# A nanobody against dihydroneopterin aldolase

The target is dihydroneopterin aldolase from Campylobacterota: MRCTLRLQELTFYAIIGILPHEREVPQKVVIDIEIEYEYNQNSFIDYANVAKIVQDHIKMQKFELVEEALTSTATLLHKKFPQILSLSLTFVKPQILPNVRPSITCNLNFS

The starting nanobody, numbered sequentially along its chain: QVQLQESGGGLVQPGGSLRLSCAASGTDLSEFANGWYRQAPGKERELVASIRLKDKTDYAESVEGRFTISRDNVKNTLYLQMNSLKPEDTAMYYCRDYFSDSWGQGTQVTVSS

Modelled complex:
Amino acid sequence: MRCTLRLQELTFYAIIGILPHEREVPQKVVIDIEIEYEYNQNSFIDYANVAKIVQDHIKMQKFELVEEALTSTATLLHKKFPQILSLSLTFVKPQILPNVRPSITCNLNFS
Amino acid sequence: QVQLQESGGGLVQPGGSLRLSCAASGTDLSEFANGWYRQAPGKERELVASIRLKDKTDYAESVEGRFTISRDNVKNTLYLQMNSLKPEDTAMYYCRDYFSDSWGQGTQVTVSS
């Protein structure tokens, strides 16, 4: 059975970006996650575990490029949950600019 | 099952060196982040060094310039080279694999004259 898991507005602080102040000071990030997966009676995807994995990964890695963060996170999630068919990840830096909320969405398909 | 086994601890005099090893099975250390932590009696466990994707490294200020984290992807082993050891480095040292969220049992490092 094909299911979709959505986590909206996963919010935390992380080192991300290439600007000098971005390398020194954690900033607020907001992540939207959409996972399409094959559900079987022997496995499911725990959304709390997904949230922990994503948050811990981005905090630990201190990525420079958002695209690297999203690609690496997608690879990690697929390794943890091989039943994932596709991922849509959106990364928002809500506080980096005073009047715009820049974001990047990456879509990955593993089937 | 994930297993992490630390070794290489011991008693050493101030100014001395030790190399800690963490052999892993059931997980691949090369594909995620790993870390060395330490815990002195009565203190909280603290991160000492981490190694991330593309072998990027971070160190606690207290050990920077003296300690070096590395990993051998063929042997699936994490290392901590500890030079210029000081009495305040005395602690139980633990390795952690972030992918499996696993810890080793620890190896004792004692720096005493």
């Amino acid at each position: 059975m094909r299911c979709t898991l959505r986590l909206q507005e996963l919010t935390f602080y992380a080192i991300i970006g290439i600007l000098p102040h971005e390398r020194e000071v954690p900033q607020k990030v907001v992540i939207d996650i959409e996972i399409e997966y094959e559900y079987n009676q022997n496995s499911f995807i725990d959304y709390a575990n997904v949230a922990k994995i994503v948050q811990d990964h981005i905090k630990m890695q201190k990525f420079e490029l958002v695209e690297e963060a999203l690609t690496s996170t997608a690879t990690l999630l697929h390794k943890k949950f091989p039943q994932i068919l596709s991922l849509s990840l959106t990364f928002v830096k809500p506080q980096i600019l005073p009047n715009v909320r820049p974001s990047i969405t990456c879509n990955l398909n593993f089937s | 099952q994930v297993q992490l086994q630390e070794s290489g601890g011991g008693l050493v005099q101030p100014g001395g060196s030790l190399r800690l090893s963490c052999a892993a099975s059931g997980t691949d250390l090369s594909e995620f982040a790993n870390g060395w932590y330490r815990q002195a009696p009565g203190k909280e466990r603290e991160l000492v060094a981490s190694i991330r994707l593309k072998d990027k490294t971070d160190y606690a200020e207290s050990v920077e310039g003296r300690f070096t984290i590395s990993r051998d992807n063929v042997k699936n082993t994490l290392y901590l080279q500890m030079n210029s050891l000081k009495p305040e480095d005395t602690a139980m040292y633990y390795c952690r694999d972030y992918f499996s969220d696993s810890w080793g049992q620890g190896t004792q490092v004692t720096v005493s004259s």

All structures and binding outcomes here are a model's predictions, and none has been measured in an experiment.

## CDR2 and the target's Gln61 to Glu64 stretch

The first candidate mutates Leu53 to Tyr in CDR2, and the model finds it more likely to bind than the starting nanobody. Leucine already lies against the target's Gln61 and Phe63, with its backbone hydrogen-bonded to Gln61. Tyrosine keeps all of this and adds a hydrogen bond to the backbone of target Glu64. Nearby, the binder's Arg52 loses contact with target Met60 and comes close to the like-charged target Arg23. The gain probably comes from pairing an aromatic ring, well suited to Phe63, with a hydroxyl that can reach the loop's backbone. This design becomes the incumbent, the best so far and the base for further mutations.

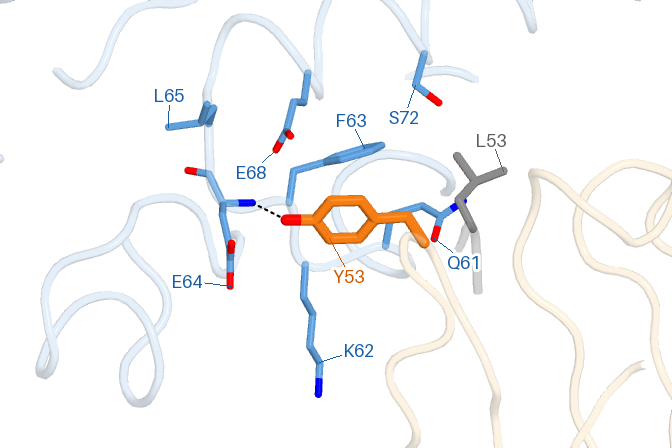
Leu53 to Tyr beside target Gln61, Phe63 and Glu64, with the old side chain in gray, the new one in orange and the target's residues in blue. Here and below, any dashes link polar atoms that lie close in one sampled model; a bond that most other predictions lack is treated as absent in the text.

Next come Ala33 to Val in CDR1, with Tyr98 to Arg and Ser100 to Arg in CDR3. By the model, this candidate is far less likely to bind. In the incumbent, Ala33 and Tyr98 both rest on target Met60, while Ser100 only grazes target Lys80. The model cannot place the mutant with confidence, so there are no new contacts to read. Crowding at Met60 or extra positive charge near Lys80 could be responsible, but the mutations cannot be judged separately.

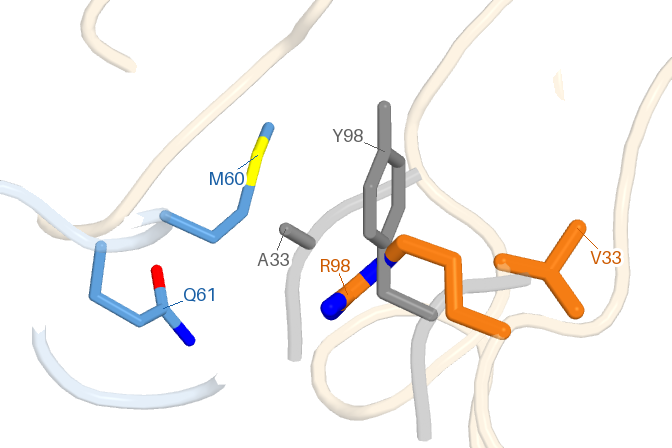
Tyr98 to Arg and Ala33 to Val, laid onto the earlier design's pose, near target Met60 and Gln61.

Combining Arg52 to Trp, Tyr53 to Leu and Phe99 to Asp also makes binding much less likely in the prediction. No reliable docked structure emerges. Tryptophan replaces an arginine that hydrogen-bonds to the backbone of target Gln61, and leucine undoes the earlier gain. In CDR3, Phe99 lies across the target's Leu76, Lys79 and Lys80. An aspartate might seem a good partner for lysines, but it offers little to a leucine or to the lysines' hydrocarbon stems. Any of these changes could contribute.

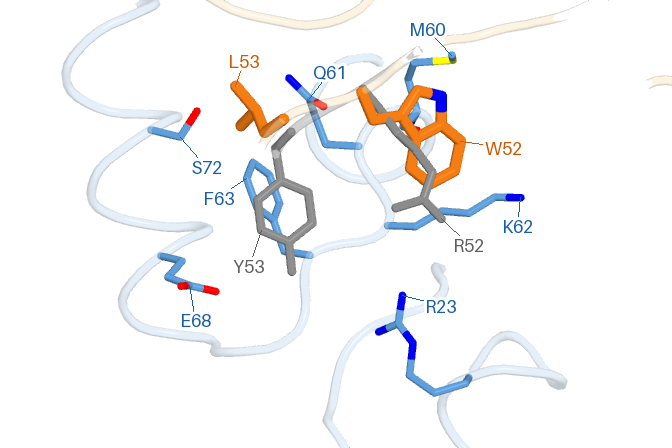
Arg52 to Trp and Tyr53 to Leu, laid onto the earlier design's pose, with target Arg23, Gln61, Lys62 and Phe63.

Arg52 to Tyr, on its own, gives a candidate the model considers less likely to bind. The ring still contacts target Gln61 and Lys62, and the close approach of like charges at target Arg23 is gone. However, the hydrogen bond to the Gln61 backbone goes too. The binder's neighboring Tyr53 picks up contact with target Glu68 but loses its bond to the Glu64 backbone. Those hydrogen bonds appear to be worth more than relief from the repulsion.

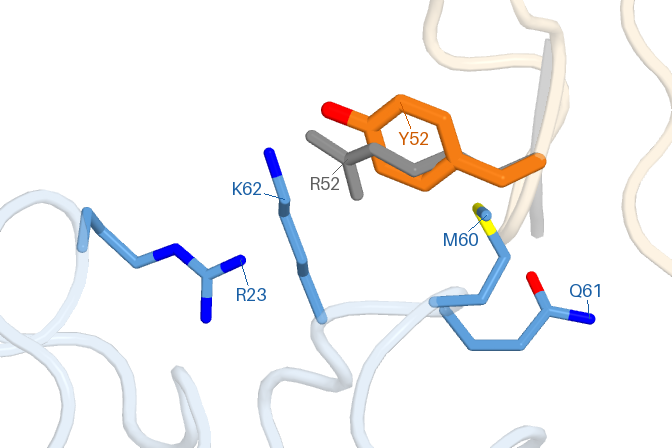
Arg52 to Tyr, shown with target Arg23, Met60, Gln61 and Lys62.

With Arg52 to Gln, the predicted chance of binding again falls below the incumbent's. Glutamine stays against target Gln61 and Lys62, but hydrogen-bonds to the backbone of Met60 instead of Gln61. The binder's Tyr53 once more trades its Glu64 bond for contact with Glu68, and a new salt bridge from binder Asp101 to target Lys52 does not make up the difference. Since both single replacements disturb Tyr53 in the same way, arginine may help to position its neighbor as well as making its own bond.

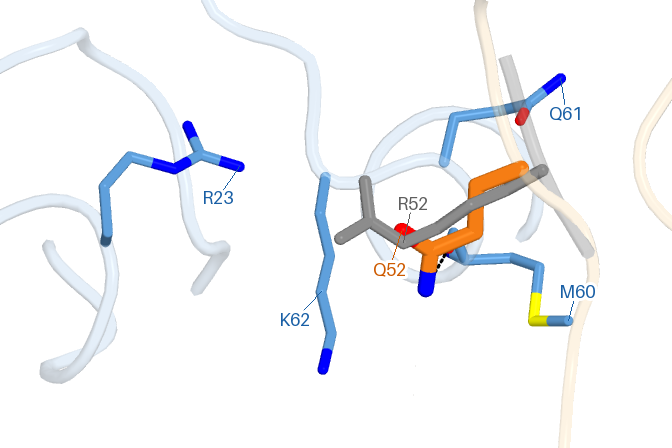
Arg52 to Gln among target Arg23, Met60, Gln61 and Lys62.

## Met60 and the acidic patch at Glu64 and Glu68

Mutating Tyr98 to Phe in CDR3 leaves the nanobody about as likely to bind, according to the model. Either ring sits on target Met60, as aromatic rings often do on methionine. The hydroxyl seems to add little here, and with nothing gained the incumbent keeps Tyr98.

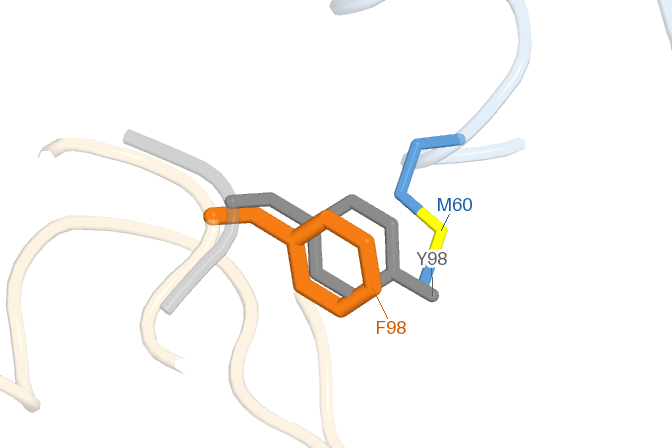
Tyr98 to Phe next to target Met60.

A candidate carrying Lys54 to Tyr, Tyr98 to Trp and Phe99 to Gln is predicted to be far less likely to bind. In the incumbent, Lys54 of CDR2 forms salt bridges with target Glu64 and Glu68, which a neutral tyrosine cannot make. Tryptophan brings a larger ring to target Met60, and glutamine takes away the ring that covers target Leu76. The model settles on no convincing arrangement, so how much each change costs remains open.

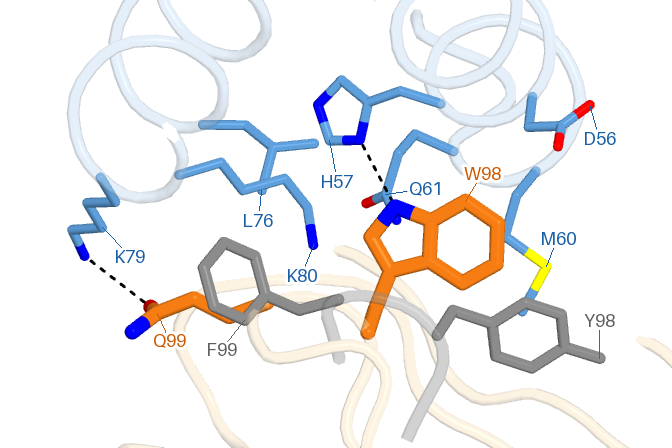
Phe99 to Gln and Tyr98 to Trp, with target Met60, Leu76, Lys79 and Lys80.

The model likewise judges Arg52 to Trp, Lys56 to His and Tyr98 to Ile, made together, much less likely to bind. The binder's Lys56 normally pairs with target Glu64, and histidine, shorter and mostly uncharged, is a poor stand-in. The candidate also gives up the arginine that bonds to target Gln61 and the aromatic ring on target Met60. Its placement is too uncertain to show which loss matters most.

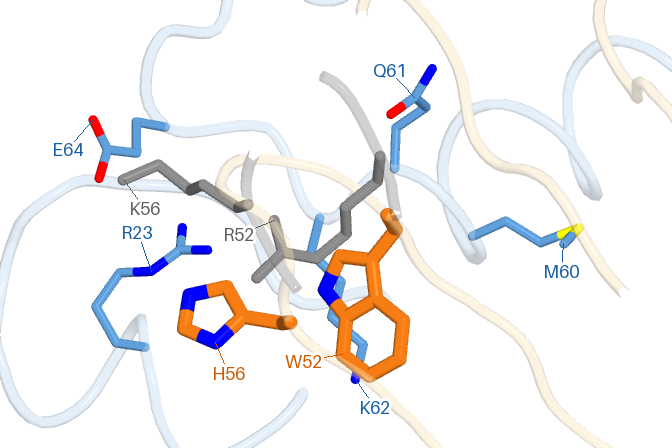
Arg52 to Trp and Lys56 to His, near target Arg23, Gln61, Lys62 and Glu64.

Tyr53 to Leu, Lys54 to Gly and Ser100 to Thr together bring a large drop in the modelled likelihood of binding. This time the contacts can be read. Leu53 holds on to target Gln61 and Phe63 but lacks the bond to the Glu64 backbone. Gly54 makes no lasting contact, so the lysine's salt bridges to target Glu64 and Glu68 vanish. Thr100 only brushes target Lys80, as serine does. Leucine is already known to do less well at 53, and losing the lysine plausibly adds to the cost, though that mutation is not tested alone.

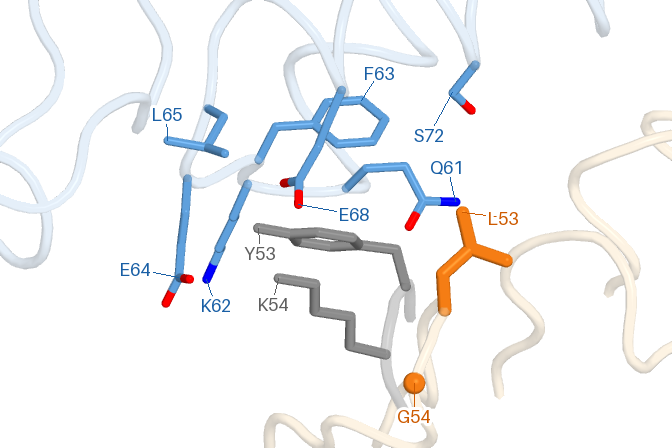
Tyr53 to Leu and Lys54 to Gly, facing target Gln61, Phe63, Glu64 and Glu68.

When Ala33 to Leu is combined with Tyr53 to Lys and Lys56 to Ile, binding becomes far less likely by the model. There is no trustworthy complex to inspect. Leucine adds bulk where alanine meets target Met60, lysine removes the ring from target Phe63, and isoleucine cannot form a salt bridge with target Glu64. A positive charge at 53 does not rescue this combination, despite the glutamates nearby.

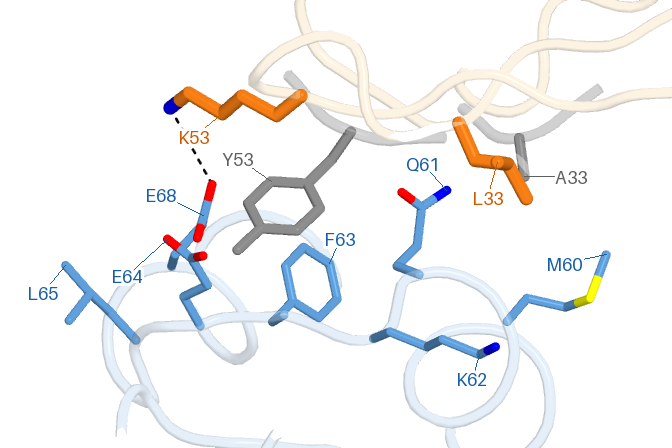
Tyr53 to Lys and Ala33 to Leu, shown with target Met60, Gln61, Phe63 and Glu64.

## Around Gln61 and the helix bearing Leu76

Glu31 to Trp, in CDR1, makes the nanobody less likely to bind in the model's view. The incumbent's glutamate only just reaches target Lys79, whereas tryptophan lies against it, so the contacts alone do not explain the decline. An acidic side chain may simply suit the neighborhood of this lysine better than a large neutral ring.

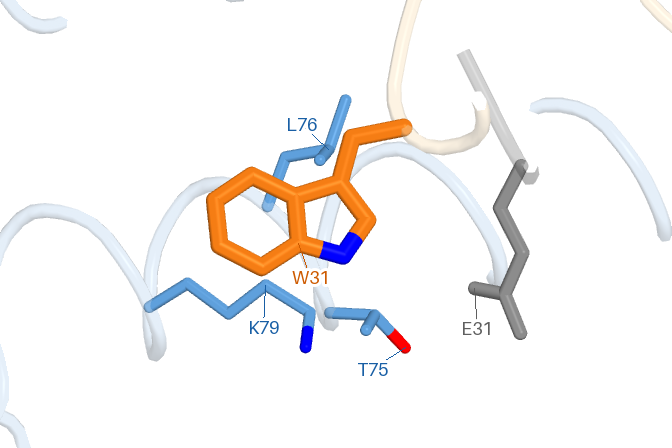
Glu31 to Trp beside target Thr75, Leu76 and Lys79.

Changing Tyr53 to Asn lowers the predicted likelihood of binding. Asparagine retains the contact with target Gln61 and the backbone hydrogen bond to it, but loses both Phe63 and the bond to the Glu64 backbone. Being polar is apparently not enough at this position, and the side chain seems to need tyrosine's reach and flat surface.

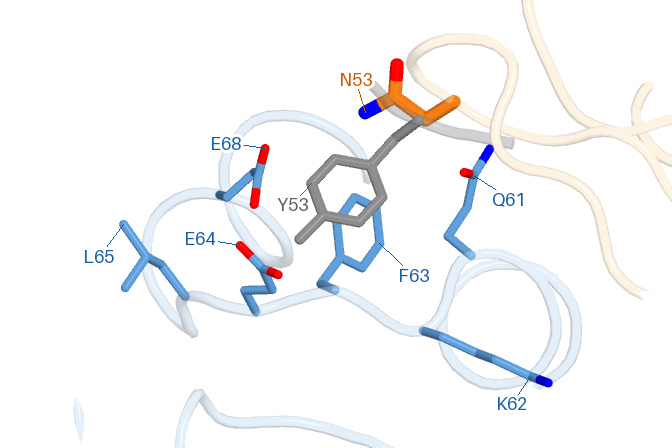
Tyr53 to Asn, with target Gln61, Phe63 and Glu64.

For Ala33 to Thr, the model returns a candidate less likely to bind than the incumbent. Threonine keeps the contact with target Met60 and even adds a hydrogen bond to target Gln61, so no lost contact accounts for the result. One possibility is that a branched side chain is awkward to fit here.

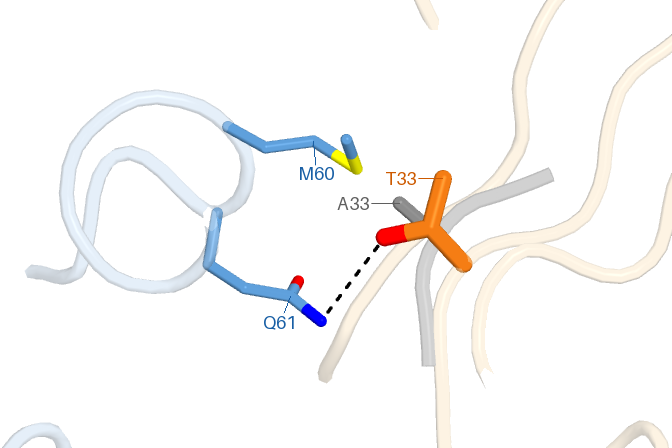
Ala33 to Thr against target Met60 and Gln61.

Ala33 to Gly yields a nanobody that is more likely to bind, by the model. Glycine gives up the contact with target Met60 and makes no steady one of its own. The gains lie elsewhere: the binder's Phe32 now forms a backbone hydrogen bond to target Gln61 and touches Thr75, and binder Asp101 pairs with target Lys52. Removing the methyl group probably gives CDR1 the room or flexibility to settle against the target. That fits threonine's poorer showing and is consistent with the combinations containing valine or leucine. This candidate, with Tyr53 and Gly33, is the new incumbent.

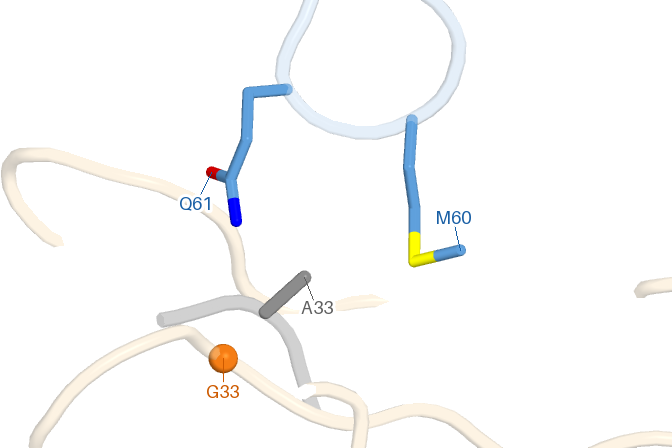
Ala33 to Gly near target Met60 and Gln61.

The next candidate has Glu31 to Asp, Phe32 to Tyr and Tyr53 to Ile, and the model rates it less likely to bind. Asp31 preserves the salt bridge that Glu31 makes with target Lys79 in this incumbent. Tyr32 keeps the target's His57 and Leu76 and the backbone bond to Gln61, but loses Thr75 and Lys79. Ile53 stays on target Gln61 while losing Phe63 and the hydrogen bonds to Glu68 and the Glu64 backbone. The binder's Asp101 also ends up near the like-charged target Asp56. The losses at 53 echo earlier candidates, but the blame cannot be fixed on one mutation.

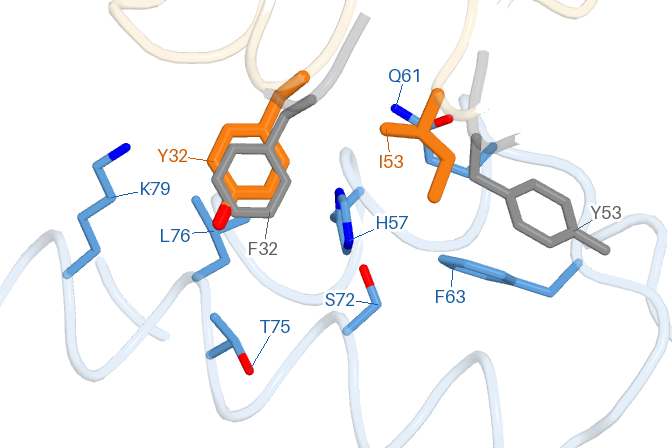
Phe32 to Tyr and Tyr53 to Ile, with target His57, Gln61, Phe63, Thr75 and Leu76.

Asp28 to Thr, Glu31 to Asp and Phe99 to Tyr together make binding more likely in the prediction. Position 28, in CDR1, has no persistent target contact before or after. This time Asp31 exchanges the salt bridge with target Lys79 for a backbone hydrogen bond to target Gln61. Tyr99 does what phenylalanine does, covering the target's Leu76, Lys79 and Lys80 and bonding through its backbone to Lys80. The new bond to Gln61 may help, but Asp31 also appears in the previous, poorer candidate, and none of these mutations is isolated. All three are carried forward.

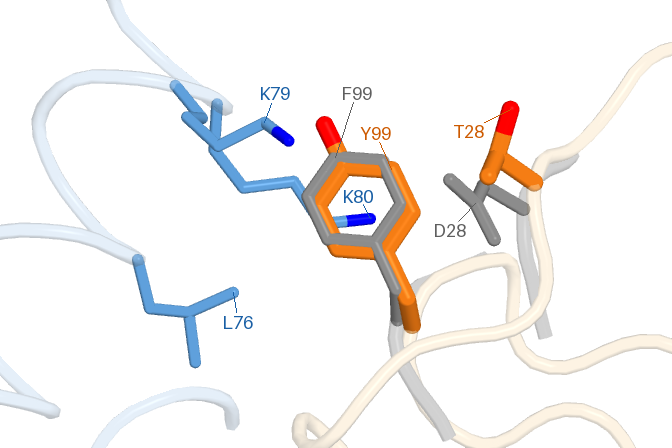
Phe99 to Tyr and Asp28 to Thr, shown with target Leu76, Lys79 and Lys80.

## The complex as a whole

That candidate is the best of the run. It differs from the start by Thr28, Asp31, Gly33, Tyr53 and Tyr99, and the model finds it far more likely to bind, with a confidently predicted interface.

Its sequence is: QVQLQESGGGLVQPGGSLRLSCAASGTTLSDFGNGWYRQAPGKERELVASIRYKDKTDYAESVEGRFTISRDNVKNTLYLQMNSLKPEDTAMYYCRDYYSDSWGQGTQVTVSS

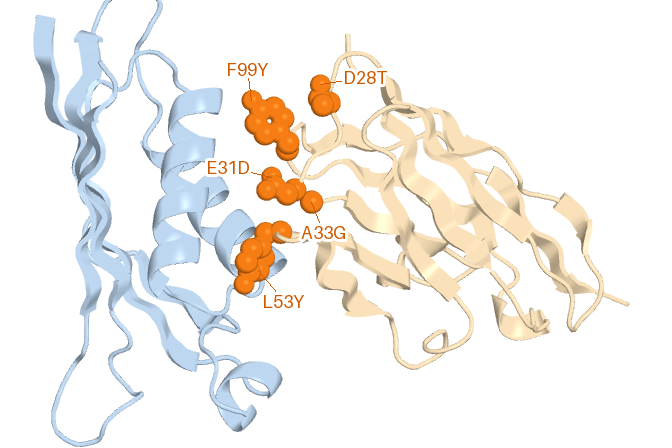
The whole final complex, with the target in pale blue, the binder in pale orange and the side chains that differ from the start as orange spheres.

## What this target wants from a binder

The predictions favor a binder organized around target Gln61, which hydrogen-bonds with the backbones of binder residues 31, 32 and 53, and whose own backbone bonds to Arg52. Arginine is preferred at 52 over tyrosine or glutamine, despite the nearby target Arg23. Tyrosine is favored at 53, where it covers target Phe63 and hydrogen-bonds to Glu68 and the Glu64 backbone. Complementary charges surround these contacts, with binder Lys54 on target Glu68, binder Lys56 on target Glu64 and binder Asp58 on target Lys62, although none is tested singly.

On the helices, the favored designs use aromatic rings: Phe32 on the target's His57, Thr75 and Leu76, tyrosine or phenylalanine at 98 on Met60, and either of those rings at 99 across Leu76, Lys79 and Lys80. Glycine does best at binder position 33, and the best designs keep an acidic residue at 31.

The predictions argue against added bulk at 33, tryptophan at 31 and giving up Tyr53. With less certainty, because the evidence comes from combined mutations, they also argue against removing the CDR2 lysines or swapping the CDR3 rings for non-aromatic side chains.